Nanobody designs against a LexA repressor DNA-binding domain

A phenylalanine lies among methionine and leucine side chains on the helical surface of this target, the LexA repressor DNA-binding domain-containing protein from Enterobacteriaceae. Acidic residues and arginines border the patch. The binder is a nanobody, numbered sequentially along its chain and not by an antibody scheme. Every structure here is predicted, and every verdict on binding is computed from those structures, not measured.

Target sequence: MNSTSALTARQQEVLDMLADFQRRNGYPPTQKEVAQLMGAASPNAATDMLRKLEKKGAISLSKGVARGITINGIAKEDEAVSLLRAMVEGEAKSRDRAVAFLRARGAIA

Starting nanobody: QVQLQESGGGLVQSGGSLRLSCAASRNISSFFKMGWYRQAPGNQRELVASILGSGTINYVDSVKGRFTISRDIAENTVYLQMNSLNPEDTAVYYCKGILPERGEYNHYWGKGTQVTVSS

The two are predicted to dock like this:
């Protein structure tokens, strides 16, 4: 079990945006792009948020690398396990997500 | 340009329900993120619910289990179903979108719709 501290709602939102950017583009955002996604008035706000996420173990930051954000834990739980947990916990739209997952794999029509 | 138009606000009694709609002038599947924010008098604007292009949904803790964000691509509309409303939910509700354009991520806001929950 990784020792990730509980994230605030805002921290979790930013982490989810990082993950979605990476899924959409195939690479993590730069710090400038993080600022844009956050709607931050300055690059410092993005840097501060990223450091908070790193301190809590949600990401790792590589020095001197423009796209040096690594999202920890993304590979720790595959999508199938995440979907099963969502269904067990009764999250909204979990069945729709499961159907889409199965259709993408050809397991159902 | 990009326009977001909220509707569905109004006056409702405590315990009641409302459904907010946000109609977009751009295909909603193109947005990186769409969501609902609210602002009560004397408070800062706060996130209520958001949905990312991937389908990932986030809620602020105070609305979990009571509010549901959804989208209808065919109707080009994002919804917020608000159940079990209480007076603390009284606020102006804003639709927001983040749209990737020419390598930038641009933020767009609607004009807002008033939700008032009476006791």
């Amino acid at each position: 079990m990784n020792s990730t501290s509980a994230l605030t709602a805002r921290q979790q939102e930013v982490l989810d945006m990082l993950a979605d950017f990476q899924r959409r583009n195939g690479y993590p955002p730069t710090q400038k792009e993080v600022a844009q996604l956050m709607g931050a008035a300055s690059p410092n706000a993005a840097t501060d948020m990223l450091r908070k996420l790193e301190k809590k173990g949600a990401i790792s930051l590589s020095k001197g690398v423009a796209r040096g954000i690594t999202i920890n834990g993304i590979a720790k739980e595959d999508e199938a396990v995440s979907l099963l947990r969502a269904m067990v916990e009764g999250e909204a739209k979990s069945r729709d997500r499961a159907v889409a997952f199965l259709r993408a794999r050809g397991a159902i029509a | 340009q990009v326009q977001l138009q909220e509707s569905g606000g109004g006056l409702v009694q405590s315990g009641g329900s409302l459904r907010l709609s946000c109609a977009a002038s751009r295909n909603i599947s193109s947005f990186f993120k769409m969501g609902w924010y609210r602002q009560a008098p004397g408070n800062q604007r706060e996130l209520v619910a958001s949905i990312l292009g991937s389908g990932t949904i986030n809620y602020v803790d105070s609305v979990k289990g009571r509010f549901t964000i959804s989208r209808d691509i065919a109707e080009n509309t994002v919804y917020l179903q608000m159940n079990s409303l209480n007076p603390e939910d009284t606020a102006v509700y804003y639709c927001k979108g983040i749209l990737p354009e020419r390598g930038e991520y641009n933020h767009y806001w609607g004009k807002g719709t008033q939700v008032t929950v009476s006791s």

In the starting model, the binder's CDR1 sets Phe32 against target Phe21 and its neighbours, CDR2 runs past target Asp16 and Asp20, and CDR3 reaches target Gln36 through Gly39. Each candidate carries replacements in the binder and is compared with the baseline, the best design up to that point.

Candidate 1. F32K, in CDR1, is predicted to bind far more weakly. Binder Phe32 rests against target Met17, Asp20, Phe21, Arg24 and Leu37, whereas the lysine variant cannot be placed reliably. A flexible, charged chain is probably a poor substitute for a ring on this largely greasy patch, especially beside an arginine.

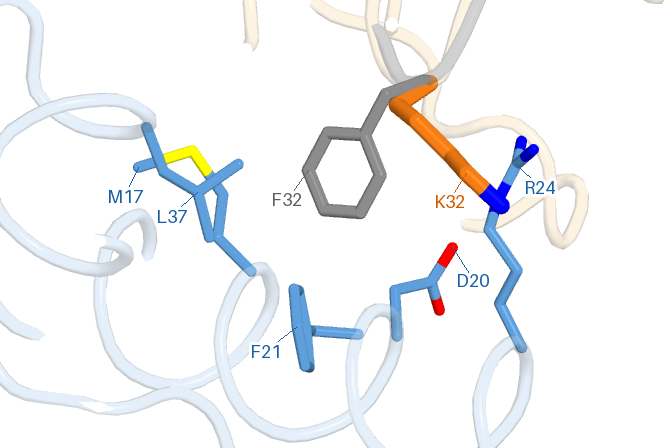
F32K overlaid on the earlier pose near target Met17, Phe21, Arg24 and Leu37, with the old side chain gray, the new one orange and target residues blue. In every panel, a dashed line is a polar contact in that particular model; only those that persist from model to model count as bonds in the text.

Candidate 2. F32L is expected to hurt. Leucine keeps the position hydrophobic, yet no dependable binding arrangement emerges. The patch around target Met17 and Phe21 seems to need the broad, flat face of phenylalanine as well as its greasiness.

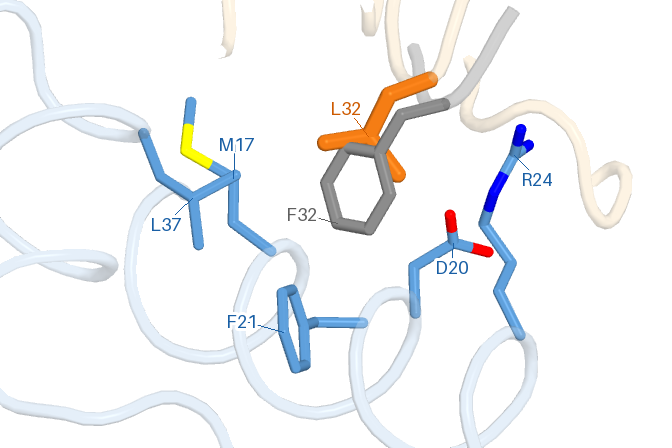
F32L beside target Met17, Asp20, Phe21, Arg24 and Leu37.

Candidate 3. With S30Q/H107V, the nanobody is predicted to bind more weakly. Its Ser30, in CDR1, has no lasting contact, while His107, in CDR3, hydrogen-bonds to the target's Gln36 backbone and leans on Gly39. Valine's side chain cannot form that bond, which may matter, but the variant's placement is uncertain and neither replacement is isolated.

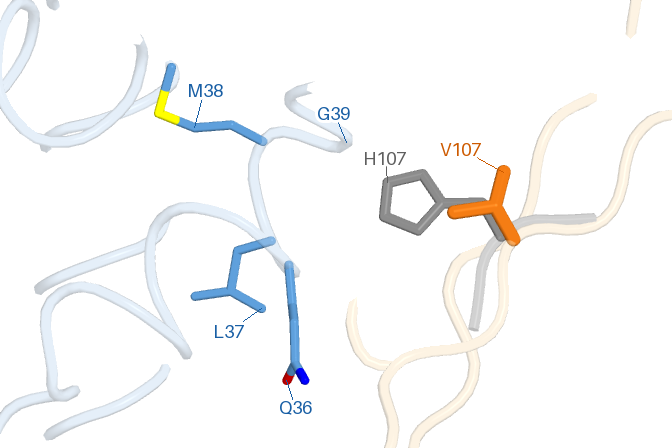
H107V superimposed on the earlier pose, with target Gln36 through Gly39.

Candidate 4. S54P, in CDR2, is expected to hurt binding. Binder Ser54 hydrogen-bonds to target Asp20 through both side chain and backbone. Proline has neither a hydroxyl nor a backbone NH, a plausible reason why the model finds no settled complex.

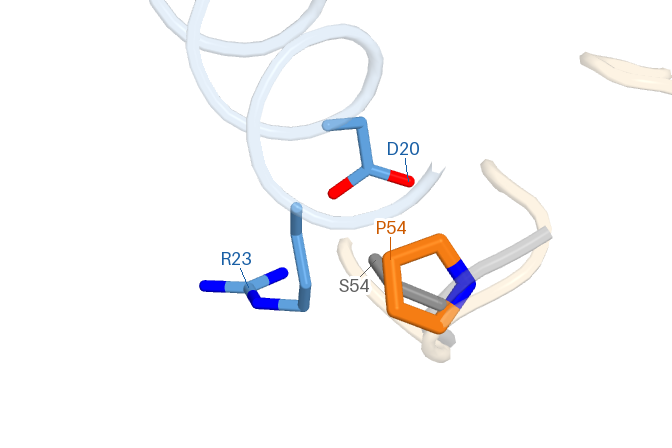
S54P laid over the earlier pose near target Asp20 and Arg23.

Candidate 5. S30R/Y105R is predicted to bind much more weakly, and its position on the target is unresolved. Binder Tyr105, in CDR3, had covered target Phe21, Gln36 and Leu37. Trading that ring for a charge is the likelier cause, since Ser30 holds no steady contact, though the pair cannot be separated.

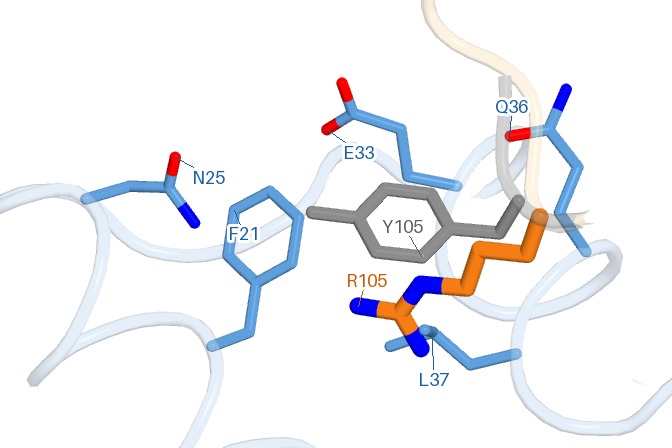
Y105R overlaid on the earlier pose, with target Phe21, Gln36 and Leu37.

Candidate 6. S54V is also predicted to bind more weakly, with no trustworthy geometry. Valine retains the backbone NH that proline lacks, but likewise offers target Asp20 no hydroxyl. Both results suggest that a small polar side chain suits this spot.

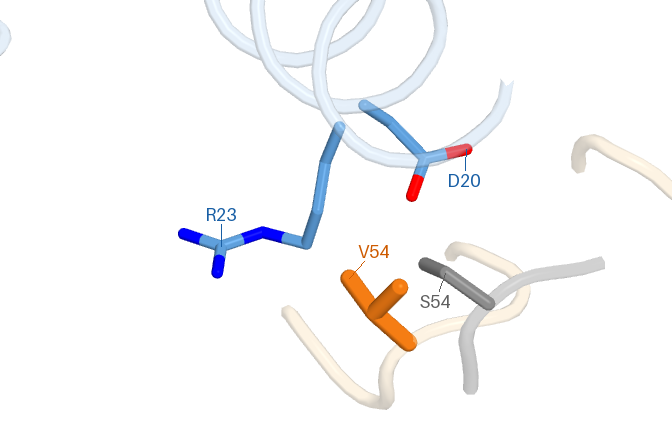
S54V next to target Asp20 and Arg23.

Candidate 7. F32W/H107M is expected to hurt badly. Tryptophan may be too bulky for the space by target Met17 and Phe21, and methionine gives up histidine's hydrogen bond to the target's Gln36 backbone. With no reliable model of the complex, either could be responsible.

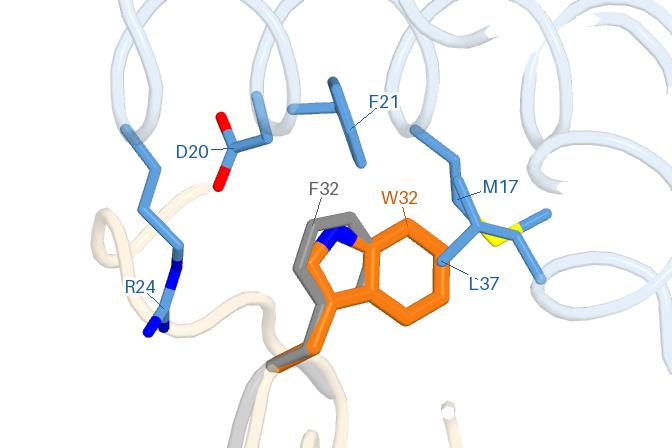
F32W placed on the earlier pose among target Met17, Phe21, Arg24 and Leu37.

Candidate 8. N58R, in CDR2, is predicted to bind far more tightly. The binder's asparagine hydrogen-bonds to target Asp16; arginine forms a salt bridge there and also lies along target Gln12. Pairing opposite charges probably drives the gain. Binder Lys33 also comes to rest on target Met17 and no longer crowds the like-charged Arg10, while binder Leu52 and Thr56 lose some packing. N58R enters the baseline.

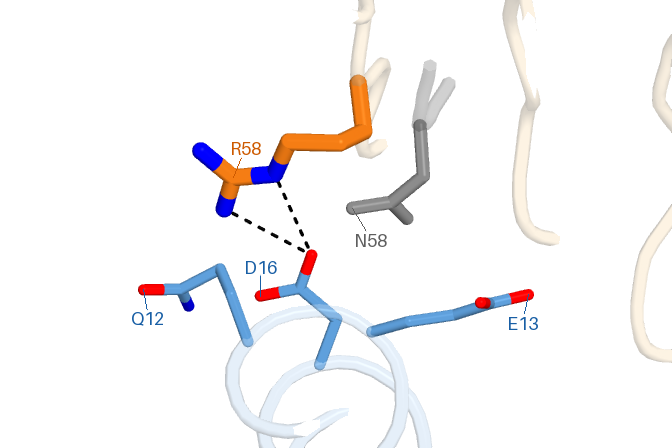
N58R with target Gln12, Glu13 and Asp16.

Candidate 9. G53S/E104T is expected to hurt. In CDR2, serine hydrogen-bonds to target Arg24, which glycine only grazed. In CDR3, threonine hydrogen-bonds to target Gln36, where glutamate had packed. These contacts look favorable and do not explain the loss.

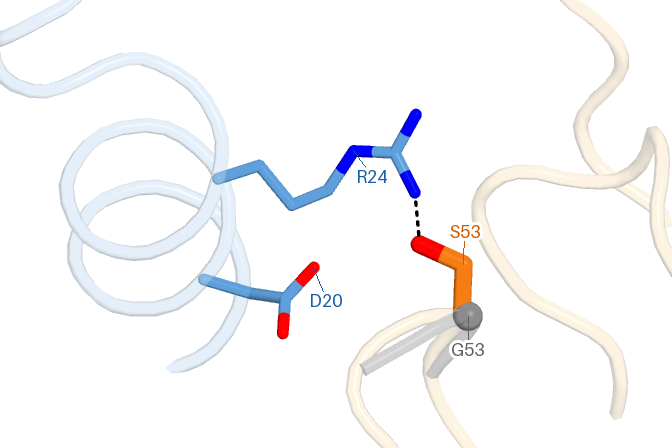
G53S near target Asp20 and Arg24, with the old binder superimposed on the new pose.

Candidate 10. F32K, now on the baseline containing Arg58, is again predicted to bind far more weakly. No convincing complex forms, so the added salt bridge apparently cannot make up for removing the ring from target Met17, Phe21 and Leu37.

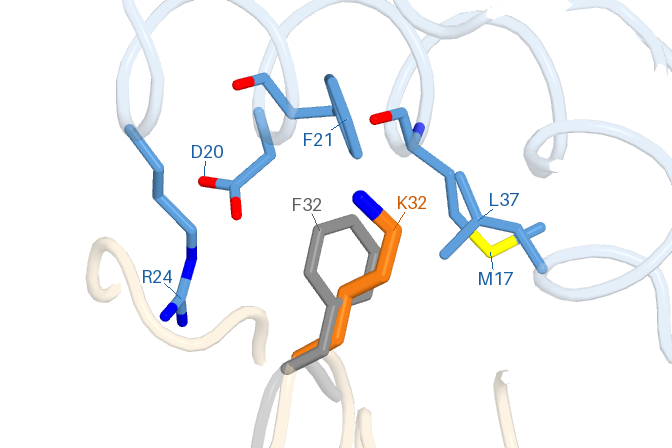
F32K overlaid on the earlier pose beside target Met17, Asp20, Phe21, Arg24 and Leu37.

Candidate 11. L52F/G53S, in CDR2, is expected to help. Binder Leu52 touches target Asp16 and Asp20; phenylalanine extends that packing to Met17, and Ser53 again bonds to target Arg24. Binder framework residues Tyr37 and Leu47 settle against target Glu13, although Ser54 loses its backbone bond to Asp20. The larger ring may fill the space better, but it is never tested alone. Both replacements are carried forward.

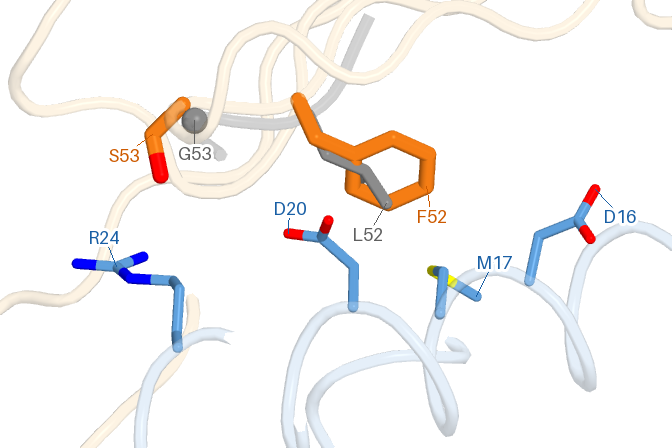
L52F/G53S with target Asp16, Met17, Asp20 and Arg24, the old binder laid onto the new pose.

Candidate 12. F32L/P100G is predicted to bind more weakly. Binder Leu32 merely skims target Asp20, Arg24 and Leu37, leaving Met17 and Phe21 behind. In CDR3, glycine loses proline's faint touch on Arg24, and binder Ser54 drops its bond to Asp20. The thinner packing fits the earlier leucine result, though a looser CDR3 could contribute.

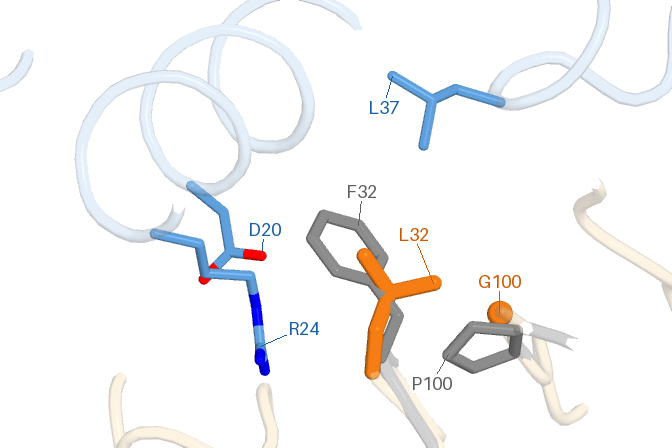
F32L/P100G near target Asp20, Arg24 and Leu37, with the old binder overlaid on the new pose.

Candidate 13. P100E leaves predicted binding about the same. Glutamate makes a salt bridge with target Arg24, which proline hardly reached. Binder Tyr105 gains a backbone bond to target Gln36, while binder Tyr37 loses its packing on Glu13. These shifts may cancel, or water may compete with the new charge pair. The baseline stays.

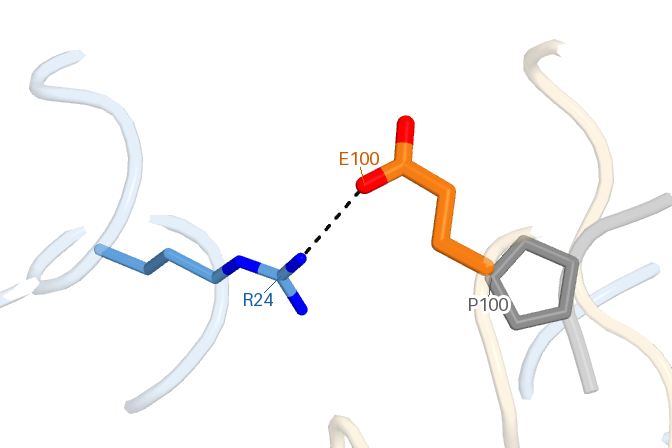
P100E beside target Arg24.

Candidate 14. E104T alone is expected to make little difference. Threonine hydrogen-bonds to target Gln36, which the glutamate now only brushes. The bond may simply replace one with water, and the replacement is not kept.

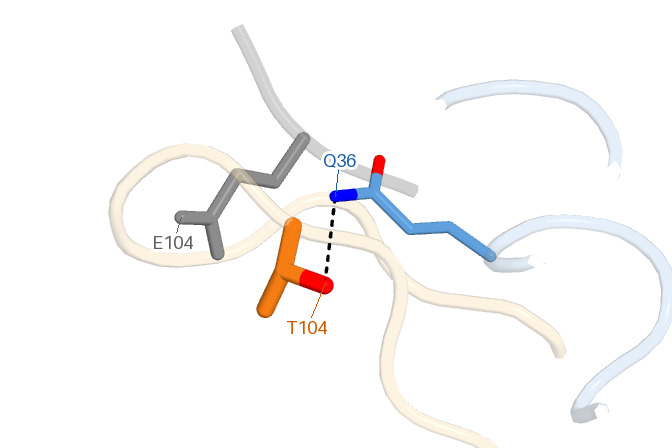
E104T beside target Gln36.

Candidate 15. F32L/S53V is expected to hurt. Binder Leu32 packs only on target Arg24, and Val53 cannot keep serine's hydrogen bond to that arginine. Binder Ser54 also loses its bond to Asp20, and Arg58 its packing on Asp16. Leucine already fares poorly alone, so valine's share is unclear.

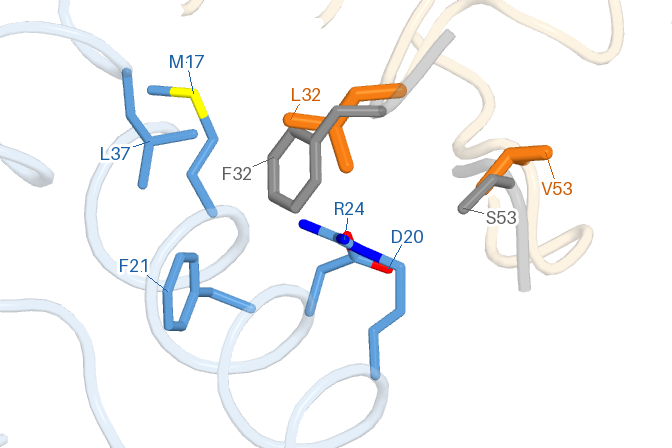
F32L/S53V with target Met17, Asp20, Phe21, Arg24 and Leu37.

Candidate 16. I57T/H107N is predicted to bind more tightly. Position 57, in CDR2, has no persistent target contact before or after. Binder His107 by now bonds to the backbone of target Gln36, Leu37 and Gly39 and packs on Met38 and Gly39; asparagine keeps only the Gln36 bond. Meanwhile binder Ile98 packs on Leu37 and Glu104 on Gln36, though Lys96 nears the like-charged target Arg10. A smaller residue at 107 may let CDR3 seat better, but neither replacement can claim the gain. Both join the baseline.

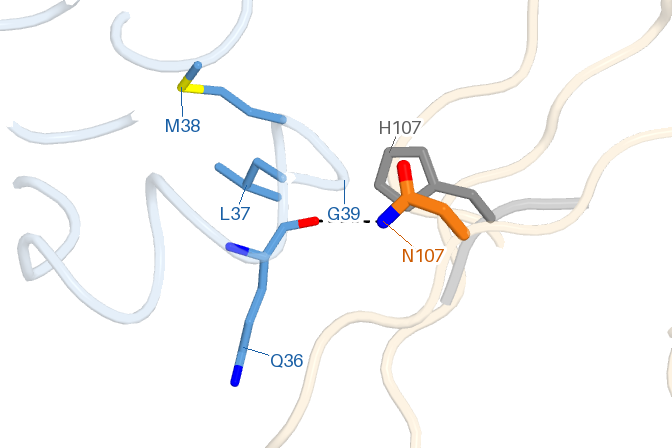
H107N alongside target Gln36, Leu37, Met38 and Gly39.

Candidate 17. K33R/I98P is expected to hurt severely, and the complex cannot be modelled with confidence. Binder Lys33, in CDR1, had paired with target Glu13 and packed on Met17, while Ile98, in CDR3, lay on Leu37. Arginine keeps the charge but changes its shape, and proline may distort the loop. Either could be at fault.

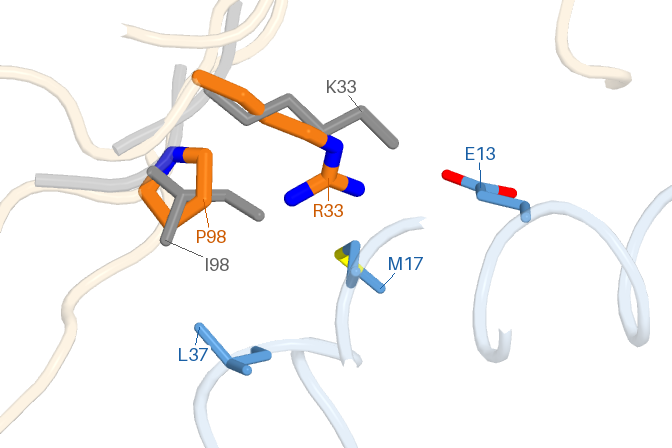
K33R/I98P superimposed on the earlier pose, with target Glu13, Met17 and Leu37.

Candidate 18. Y105N is predicted to bind far more weakly and yields no reliable placement. The binder's tyrosine packs on target Phe21, Gln36 and Leu37 and makes a backbone bond to Gln36. Asparagine could retain the backbone bond but cannot cover the same surface. Together with the arginine variant, this points to the ring as the important feature.

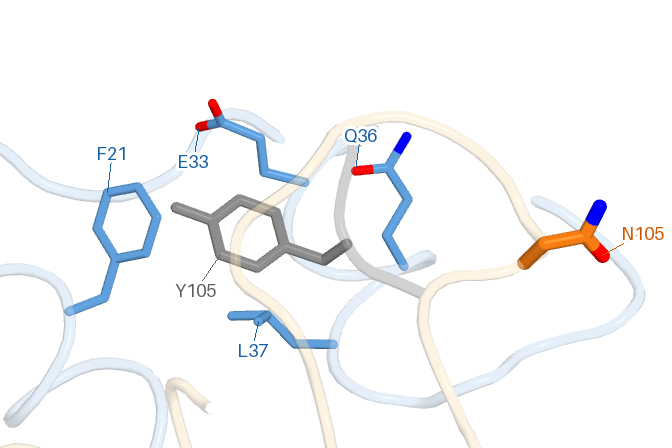
Y105N laid over the earlier pose near target Phe21, Gln36 and Leu37.

Candidate 19. K96Y, at the base of CDR3, is expected to hurt greatly. It removes the binder's positive charge near target Arg10, but tyrosine scarcely reaches target Leu37. Binder Tyr37 loses its packing on Glu13, and Thr56 loses a hydrogen bond to Arg23. The bulky ring may shift the binder enough to outweigh any relief from repulsion.

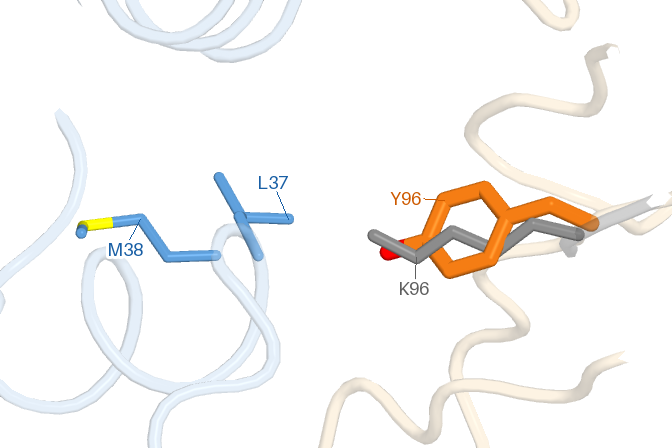
K96Y near target Leu37 and Met38.

The best design overall is candidate 16, which carries L52F/G53S/I57T/N58R/H107N. Its interface is modelled confidently, and it is predicted to bind far more tightly than the starting nanobody.

Final nanobody: QVQLQESGGGLVQSGGSLRLSCAASRNISSFFKMGWYRQAPGNQRELVASIFSSGTTRYVDSVKGRFTISRDIAENTVYLQMNSLNPEDTAVYYCKGILPERGEYNNYWGKGTQVTVSS

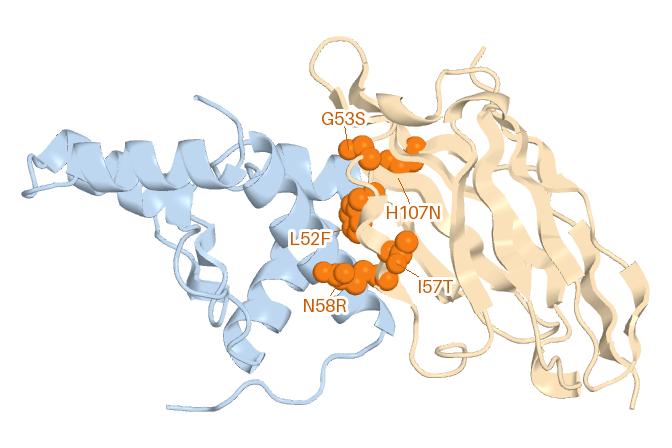
The final complex, with the target pale blue, the binder pale orange and side chains that differ from the start shown as orange spheres.

The predictions favor aromatic cover over the target's Met17, Phe21 and Leu37 patch, supplied by binder Phe32 and Tyr105, with Phe52 and Ile98 alongside. They also favor positive charge facing the acidic side. Arg58 against target Asp16 is the clearest single gain, and Lys33 pairs with target Glu13, which framework Tyr37 and Leu47 also contact.

Small polar side chains suit the edges. In the final model, binder Ser53 bonds to target Arg24, Ser54 and Thr56 to Arg23, and Asn107 to the Gln36 backbone. Of these positions, only 54 is tested by single replacements.

The predictions argue against lysine or leucine at 32, proline or valine at 54, asparagine at 105 and tyrosine at 96. Tryptophan at 32, arginine at 33 or 105 and proline at 98 are suspect, but appear only in pairs. Extra polar contacts from 100 or 104 bring no predicted gain, so the models favor keeping the aromatic core intact and matching charge at target Asp16 over simply adding bonds.